# Mutating an antibody against a halobacterial HTH protein

The target is an HTH domain-containing protein from Halobacteria.

Target sequence: MPRERNEESGKYTERYPPDTFVTALEELSGAATTQEVADEVGCAYRTAFAKLSELEDAGEITSRTVGNAYLWHPVSAE

Starting antibody Fv, with heavy (HC) and light (LC) chains each numbered sequentially: VH: QVQLVQSGAEVAKPGTSVKLSCKASGYNFDKYSYQWVKQRPGQGLEWIGTIIIEDGKTGYAQKFQGKATLTADKSSKTVYMHLSSLASEDSAVYYCARQHSTIGTGFSYWGQGTSVTVSS VL: DIVMTQSHLSMSTSLGDPVSITCKASQDIDDYLAWYQQKPGQSPRRLIYSASDRAIGVPDRFTGSGAGTDFTFTISSVQAEDLAVYYCQQVDSLPYTFGGGTKLEIK

All structures and outcomes here are computed predictions, not laboratory measurements.

## HC T102R

The starting design has no reliable pose, so HC Thr102 in CDR-H3 has no assignable partners. What does arginine do here?

Prediction: The mutation is expected to enhance affinity, making this candidate the incumbent. HC Arg102 packs against target Phe49 and Tyr70 and hydrogen-bonds to Asn68's backbone. Its reach probably helps anchor the loop.

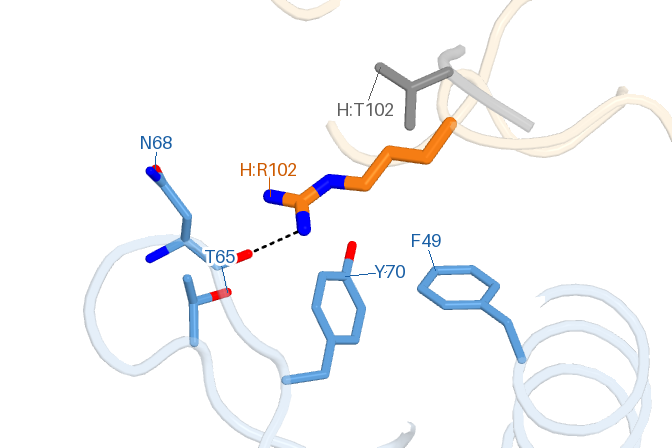
HC T102R near target Phe49, Asn68 and Tyr70, with the old side chain gray, the new orange and target residues blue. Only one of the repeated predictions is pictured each time, with dashes for its possible hydrogen bonds; only those that persist from model to model count as bonds in the text.

## HC K31R

In CDR-H1, HC Lys31 salt-bridges target Glu56, hydrogen-bonds to Ser63 and lies against Tyr70. Does swapping positive side chains matter?

Prediction: Predicted binding is stronger, and the mutation stays. Arginine keeps those contacts and adds a hydrogen bond to target Tyr70, which may outweigh neighboring hydrogen bonds lost to Glu56 and Asp57.

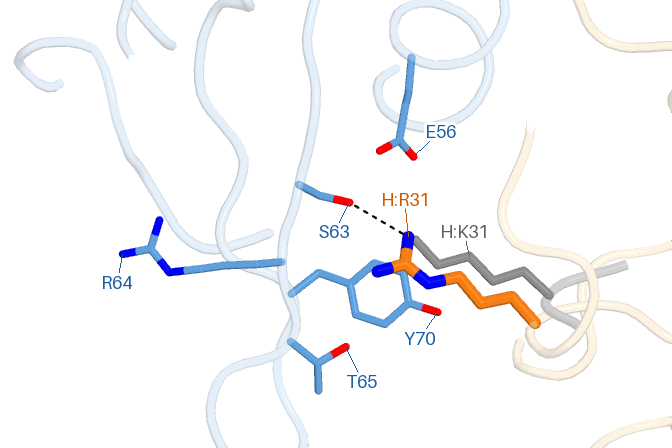
HC K31R near target Glu56, Ser63 and Tyr70.

## LC D53Q and R54V

In CDR-L2, LC Asp53 grazes target Thr47, while LC Arg54 contacts Glu14 and bonds through its backbone to Lys51. What follows from removing both charges?

Prediction: Predicted affinity increases, and both mutations carry forward. In a shifted pose, LC Gln53 hydrogen-bonds to the target backbone at Glu14 and Tyr16 and rests on Lys51. LC Val54 keeps the backbone bond and packs against target Arg15. Either mutation could be responsible.

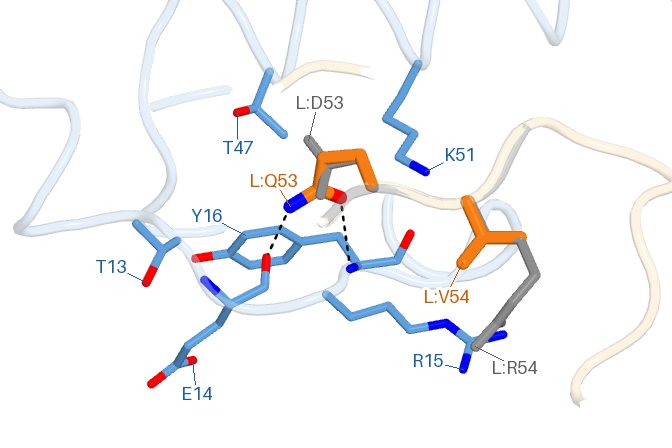
LC D53Q and R54V near target Glu14, Arg15, Tyr16 and Lys51, with the old binder overlaid on the new pose.

## LC Y32W and I56K

LC Tyr32 in CDR-L1 contacts target Arg3, Arg5, Arg46 and Glu4's backbone. LC Ile56 in CDR-L2 nestles against target Pro18, Glu54 and Leu55. How do tryptophan and lysine compare?

Prediction: A large predicted loss leaves the incumbent standing. The pose shifts, and tryptophan loses target Glu4 and Arg5. Lysine salt-bridges target Glu60 but abandons Pro18 and Leu55, possibly a poor trade for nonpolar packing.

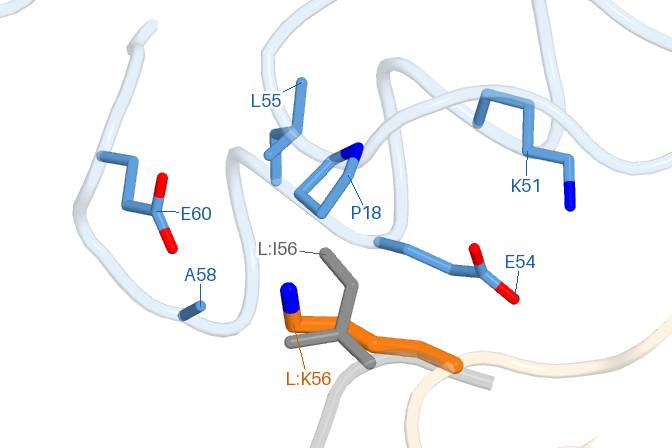
LC I56K near target Pro18, Leu55 and Glu60.

## HC R31H and LC Y32R

HC Arg31 engages target Glu56, Ser63 and Tyr70; LC Tyr32 lies among target arginines. Can histidine and arginine, respectively, substitute?

Prediction: The pair is expected to reduce affinity and is dropped. Histidine keeps only target Tyr70, while LC Arg32 puts positive charge beside target Arg46. Lost bonds and repulsion may both contribute.

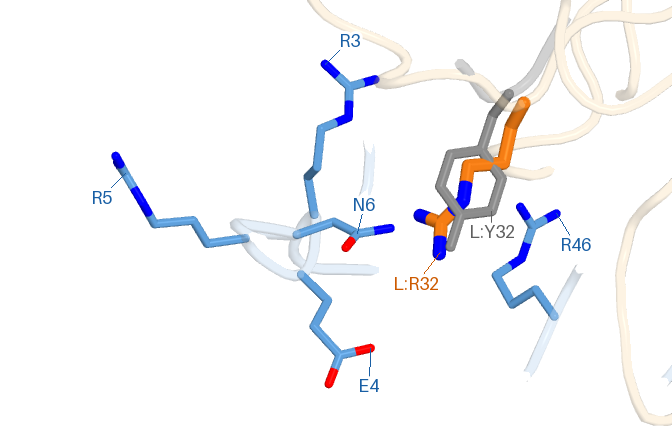
LC Y32R near target Arg3, Arg5 and Arg46.

## LC S93E

LC Ser93 in CDR-L3 brushes target Arg3. What does a negative charge bring?

Prediction: Predicted binding is essentially unchanged, so the incumbent remains. Glutamate finds no lasting partner, suggesting a peripheral position.

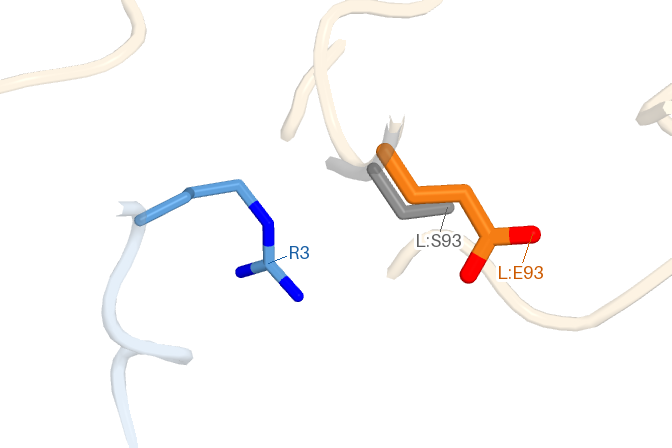
LC S93E near target Arg3.

## LC Y32V and I56E

LC Tyr32 packs among target arginines, and LC Ile56 against target Pro18, Glu54 and Leu55. How do valine and glutamate fare?

Prediction: Predicted affinity decreases sharply, and neither is kept. Valine hardly reaches target Arg46, while glutamate gives up the packing and probably repels target Glu54.

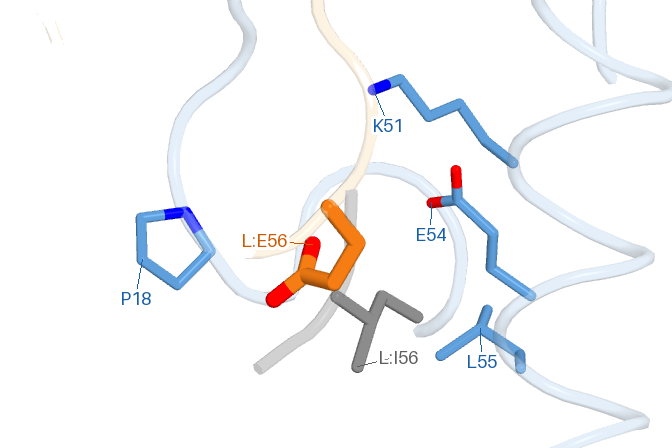
LC I56E near target Pro18, Glu54 and Leu55.

## HC R98G and Y109E

In CDR-H3, HC Arg98 salt-bridges target Asp57, and HC Tyr109 leans on it. What happens with glycine and glutamate?

Prediction: Predicted binding is much weaker; the incumbent stays. Neither replacement holds a target contact. Turning the charge near target Asp57 from positive to negative is a plausible cause.

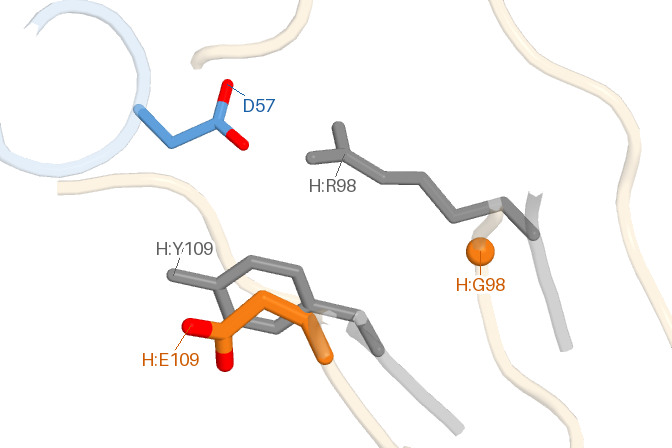
HC R98G and Y109E near target Asp57.

## HC R31S and Y32K

HC Arg31 contacts target Glu56, Ser63 and Tyr70, while HC Tyr32 skims Asp57. What if the positive charge moves one position along?

Prediction: The candidate is predicted to impair binding severely and is discarded. The pose shifts, serine only grazes target Tyr70, and lysine forms no salt bridge with Asp57. The relocated charge apparently cannot replace arginine's contacts.

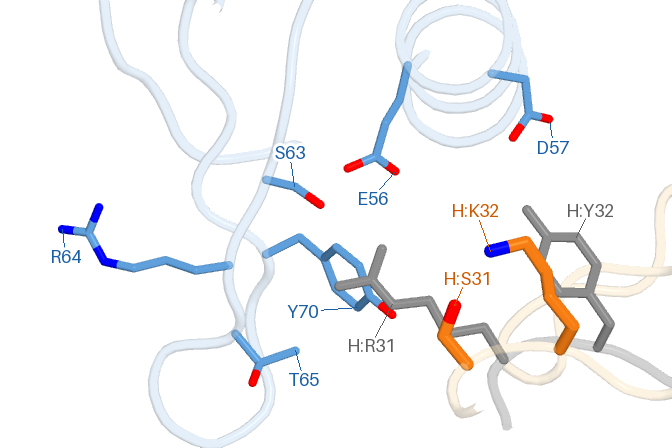
HC R31S and Y32K near target Glu56, Asp57 and Tyr70.

## LC D30H and Y49Q

LC Asp30 in CDR-L1 salt-bridges target Arg5. Framework LC Tyr49 lies against target Ala50, Lys51 and Glu54, hydrogen-bonding to the latter two. Do histidine and glutamine suit these sites?

Prediction: The predicted loss is large, and the incumbent holds. No reliable pose emerges, so contacts cannot show which mutation matters more.

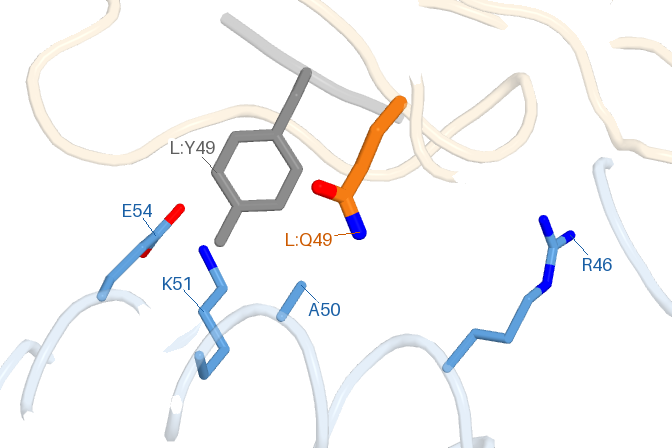
LC Y49Q near target Ala50, Lys51 and Glu54.

## HC R98F and LC Y49H

HC Arg98 pairs with target Asp57, and LC Tyr49 covers the target helix at Ala50, Lys51 and Glu54. How do phenylalanine and histidine perform?

Prediction: They are expected to reduce affinity greatly and are rejected. Phenylalanine makes no stable contact, and histidine keeps only a hydrogen bond to target Glu54. The missing salt bridge and helix packing could both matter.

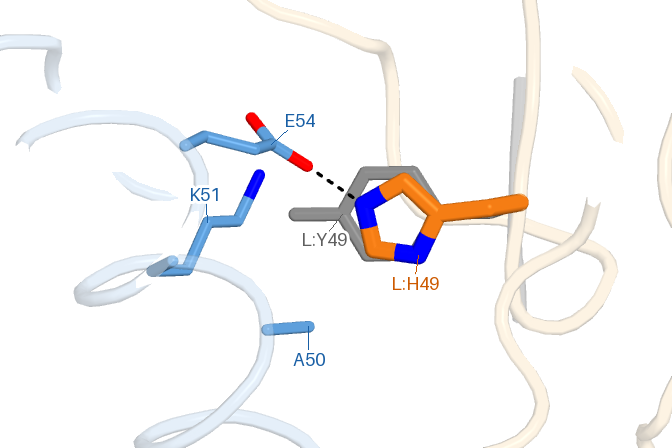
LC Y49H near target Ala50, Lys51 and Glu54.

## LC Q53H

LC Gln53 bonds to the target backbone at Glu14 and Tyr16 and rests on Lys51. Can another polar side chain serve?

Prediction: Predicted affinity decreases, so glutamine stays. Histidine bonds to target Thr47 instead, and LC Ile56 loses Pro18 and Leu55. This lone mutation suggests that glutamine's backbone bonds help seat CDR-L2.

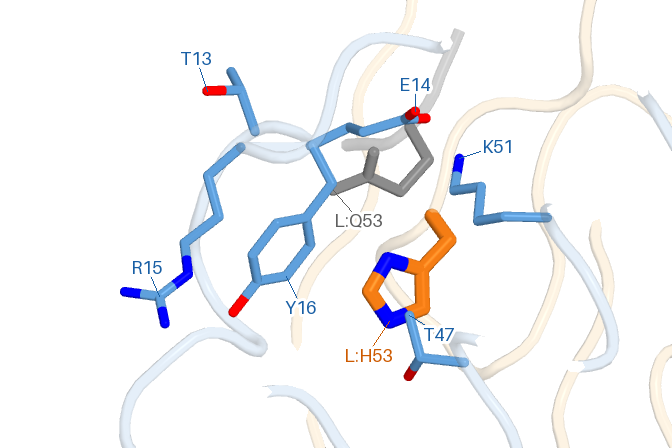
LC Q53H near target Glu14, Tyr16 and Thr47.

## LC I29Q

LC Ile29 in CDR-L1 makes glancing contact with target Arg5. What does glutamine change?

Prediction: Predicted affinity holds level, and the incumbent is retained. Glutamine has no persistent target contact, but there was apparently little to lose.

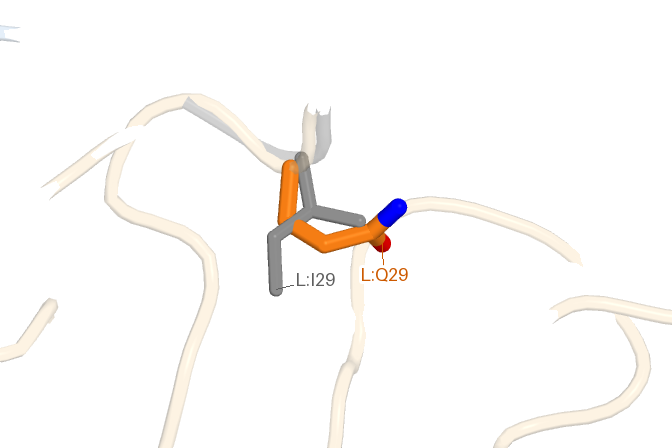
LC I29Q, with the old binder overlaid on the new pose and no target residue close enough to draw.

## HC R31L and G104Q

HC Arg31 engages target Glu56, Ser63 and Tyr70. The backbone of HC Gly104 in CDR-H3 hydrogen-bonds to target Arg46. What do leucine and glutamine do?

Prediction: Predicted binding is about the same, so neither is adopted. Leucine retains only the packing on target Tyr70, glutamine keeps the backbone bond, and HC Arg102 gains a bond to target Tyr45. The Glu56 salt bridge therefore seems dispensable in this combination.

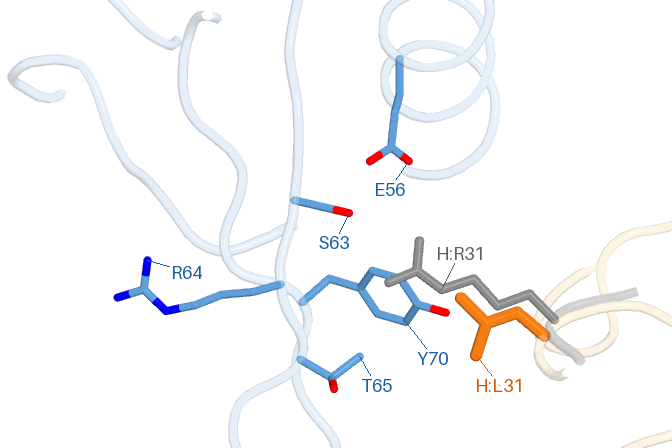
HC R31L near target Glu56, Ser63 and Tyr70.

## HC G104A and LC A51V

HC Gly104 bonds through its backbone to target Arg46, while LC Ala51 in CDR-L2 has no regular partner. What comes of enlarging both slightly?

Prediction: A predicted gain makes this the incumbent. Alanine keeps the backbone bond, and valine packs against target Tyr12. As the pose shifts, LC Asp30 bonds to target Tyr12, and LC Asp31 and LC Ser50 engage Arg3. A closer fit to the target's N-terminal stretch may explain the gain, though neither mutation is tested alone.

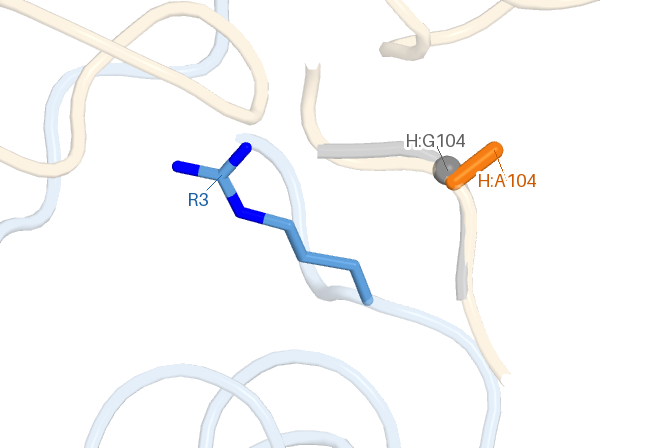
HC G104A with target Arg3.

## HC I103V

HC Ile103 in CDR-H3 packs against target Arg46, Phe49 and Ala50. Does one carbon fewer matter?

Prediction: No clear change in affinity is expected, and isoleucine stays. Valine loses only target Ala50, suggesting that this contact contributes little.

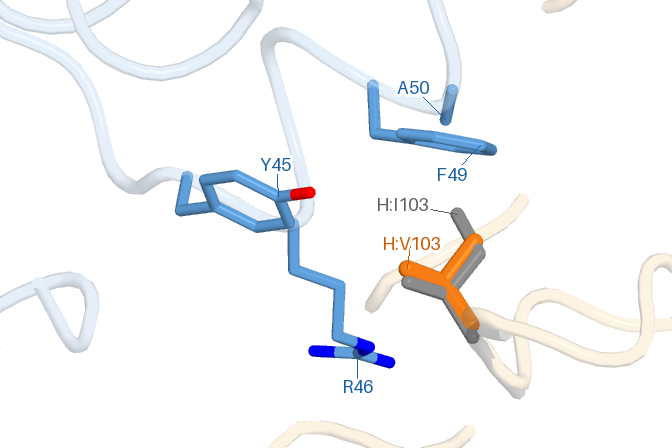
HC I103V near target Arg46, Phe49 and Ala50.

## HC R31A and LC V51Y

HC Arg31 contacts target Glu56, Ser63 and Tyr70, and LC Val51 sits against target Tyr12. What if the first shrinks and the second grows?

Prediction: The pair is predicted to impair binding and is set aside. Alanine scarcely reaches target Tyr70. Tyrosine contacts target Tyr12 and Thr13, but the pose shifts, costing LC salt bridges to Arg3 and Glu54. Either mutation may contribute.

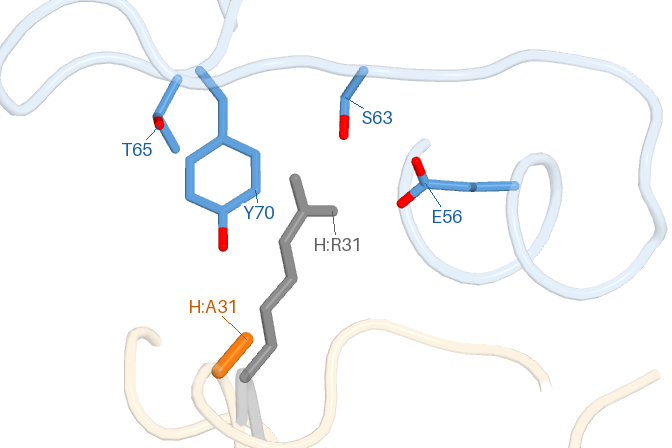
HC R31A near target Glu56, Ser63 and Tyr70.

## The resulting design

The best design carries HC K31R, T102R and G104A with LC A51V, D53Q and R54V. It has a confidently modelled interface and much stronger predicted binding than the start.

Final sequence: VH: QVQLVQSGAEVAKPGTSVKLSCKASGYNFDRYSYQWVKQRPGQGLEWIGTIIIEDGKTGYAQKFQGKATLTADKSSKTVYMHLSSLASEDSAVYYCARQHSRIATGFSYWGQGTSVTVSS VL: DIVMTQSHLSMSTSLGDPVSITCKASQDIDDYLAWYQQKPGQSPRRLIYSVSQVAIGVPDRFTGSGAGTDFTFTISSVQAEDLAVYYCQQVDSLPYTFGGGTKLEIK

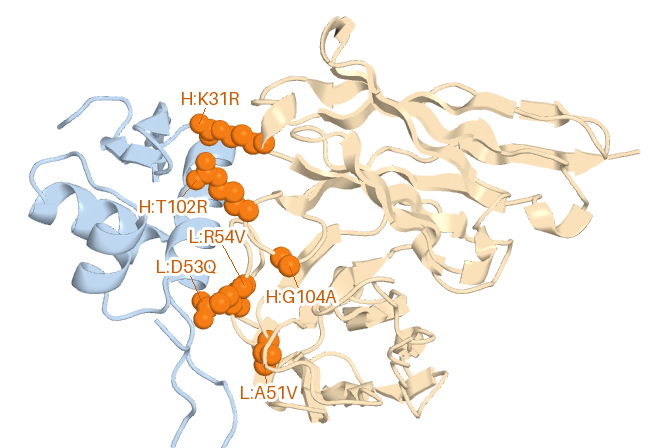
The final complex, with the target pale blue, the binder pale orange and mutated side chains as orange spheres.

## What this target wants

The predictions favor long side chains around target Phe49 and Tyr70: arginine at HC 102, and arginine at HC 31, where leucine also appears tolerable. Isoleucine or valine suits HC 103.

Along the target helix, they favor HC Arg98 opposite Asp57, LC Tyr32 against Arg46, LC Tyr49 over Ala50, Lys51 and Glu54, and nonpolar LC Ile56 against Leu55 and neighboring Pro18. These preferences rest on paired mutations, so individual contributions remain uncertain.

For the target's N-terminal stretch, they favor glutamine at LC 53 to bond with the backbone, valines at LC 51 and 54 against Tyr12 and Arg15, and acidic LC Asp31 near Arg3.

They disfavor small residues at HC 31, histidine at LC 53, charge at LC 56, and like charges beside target Arg46, Glu54 or Asp57.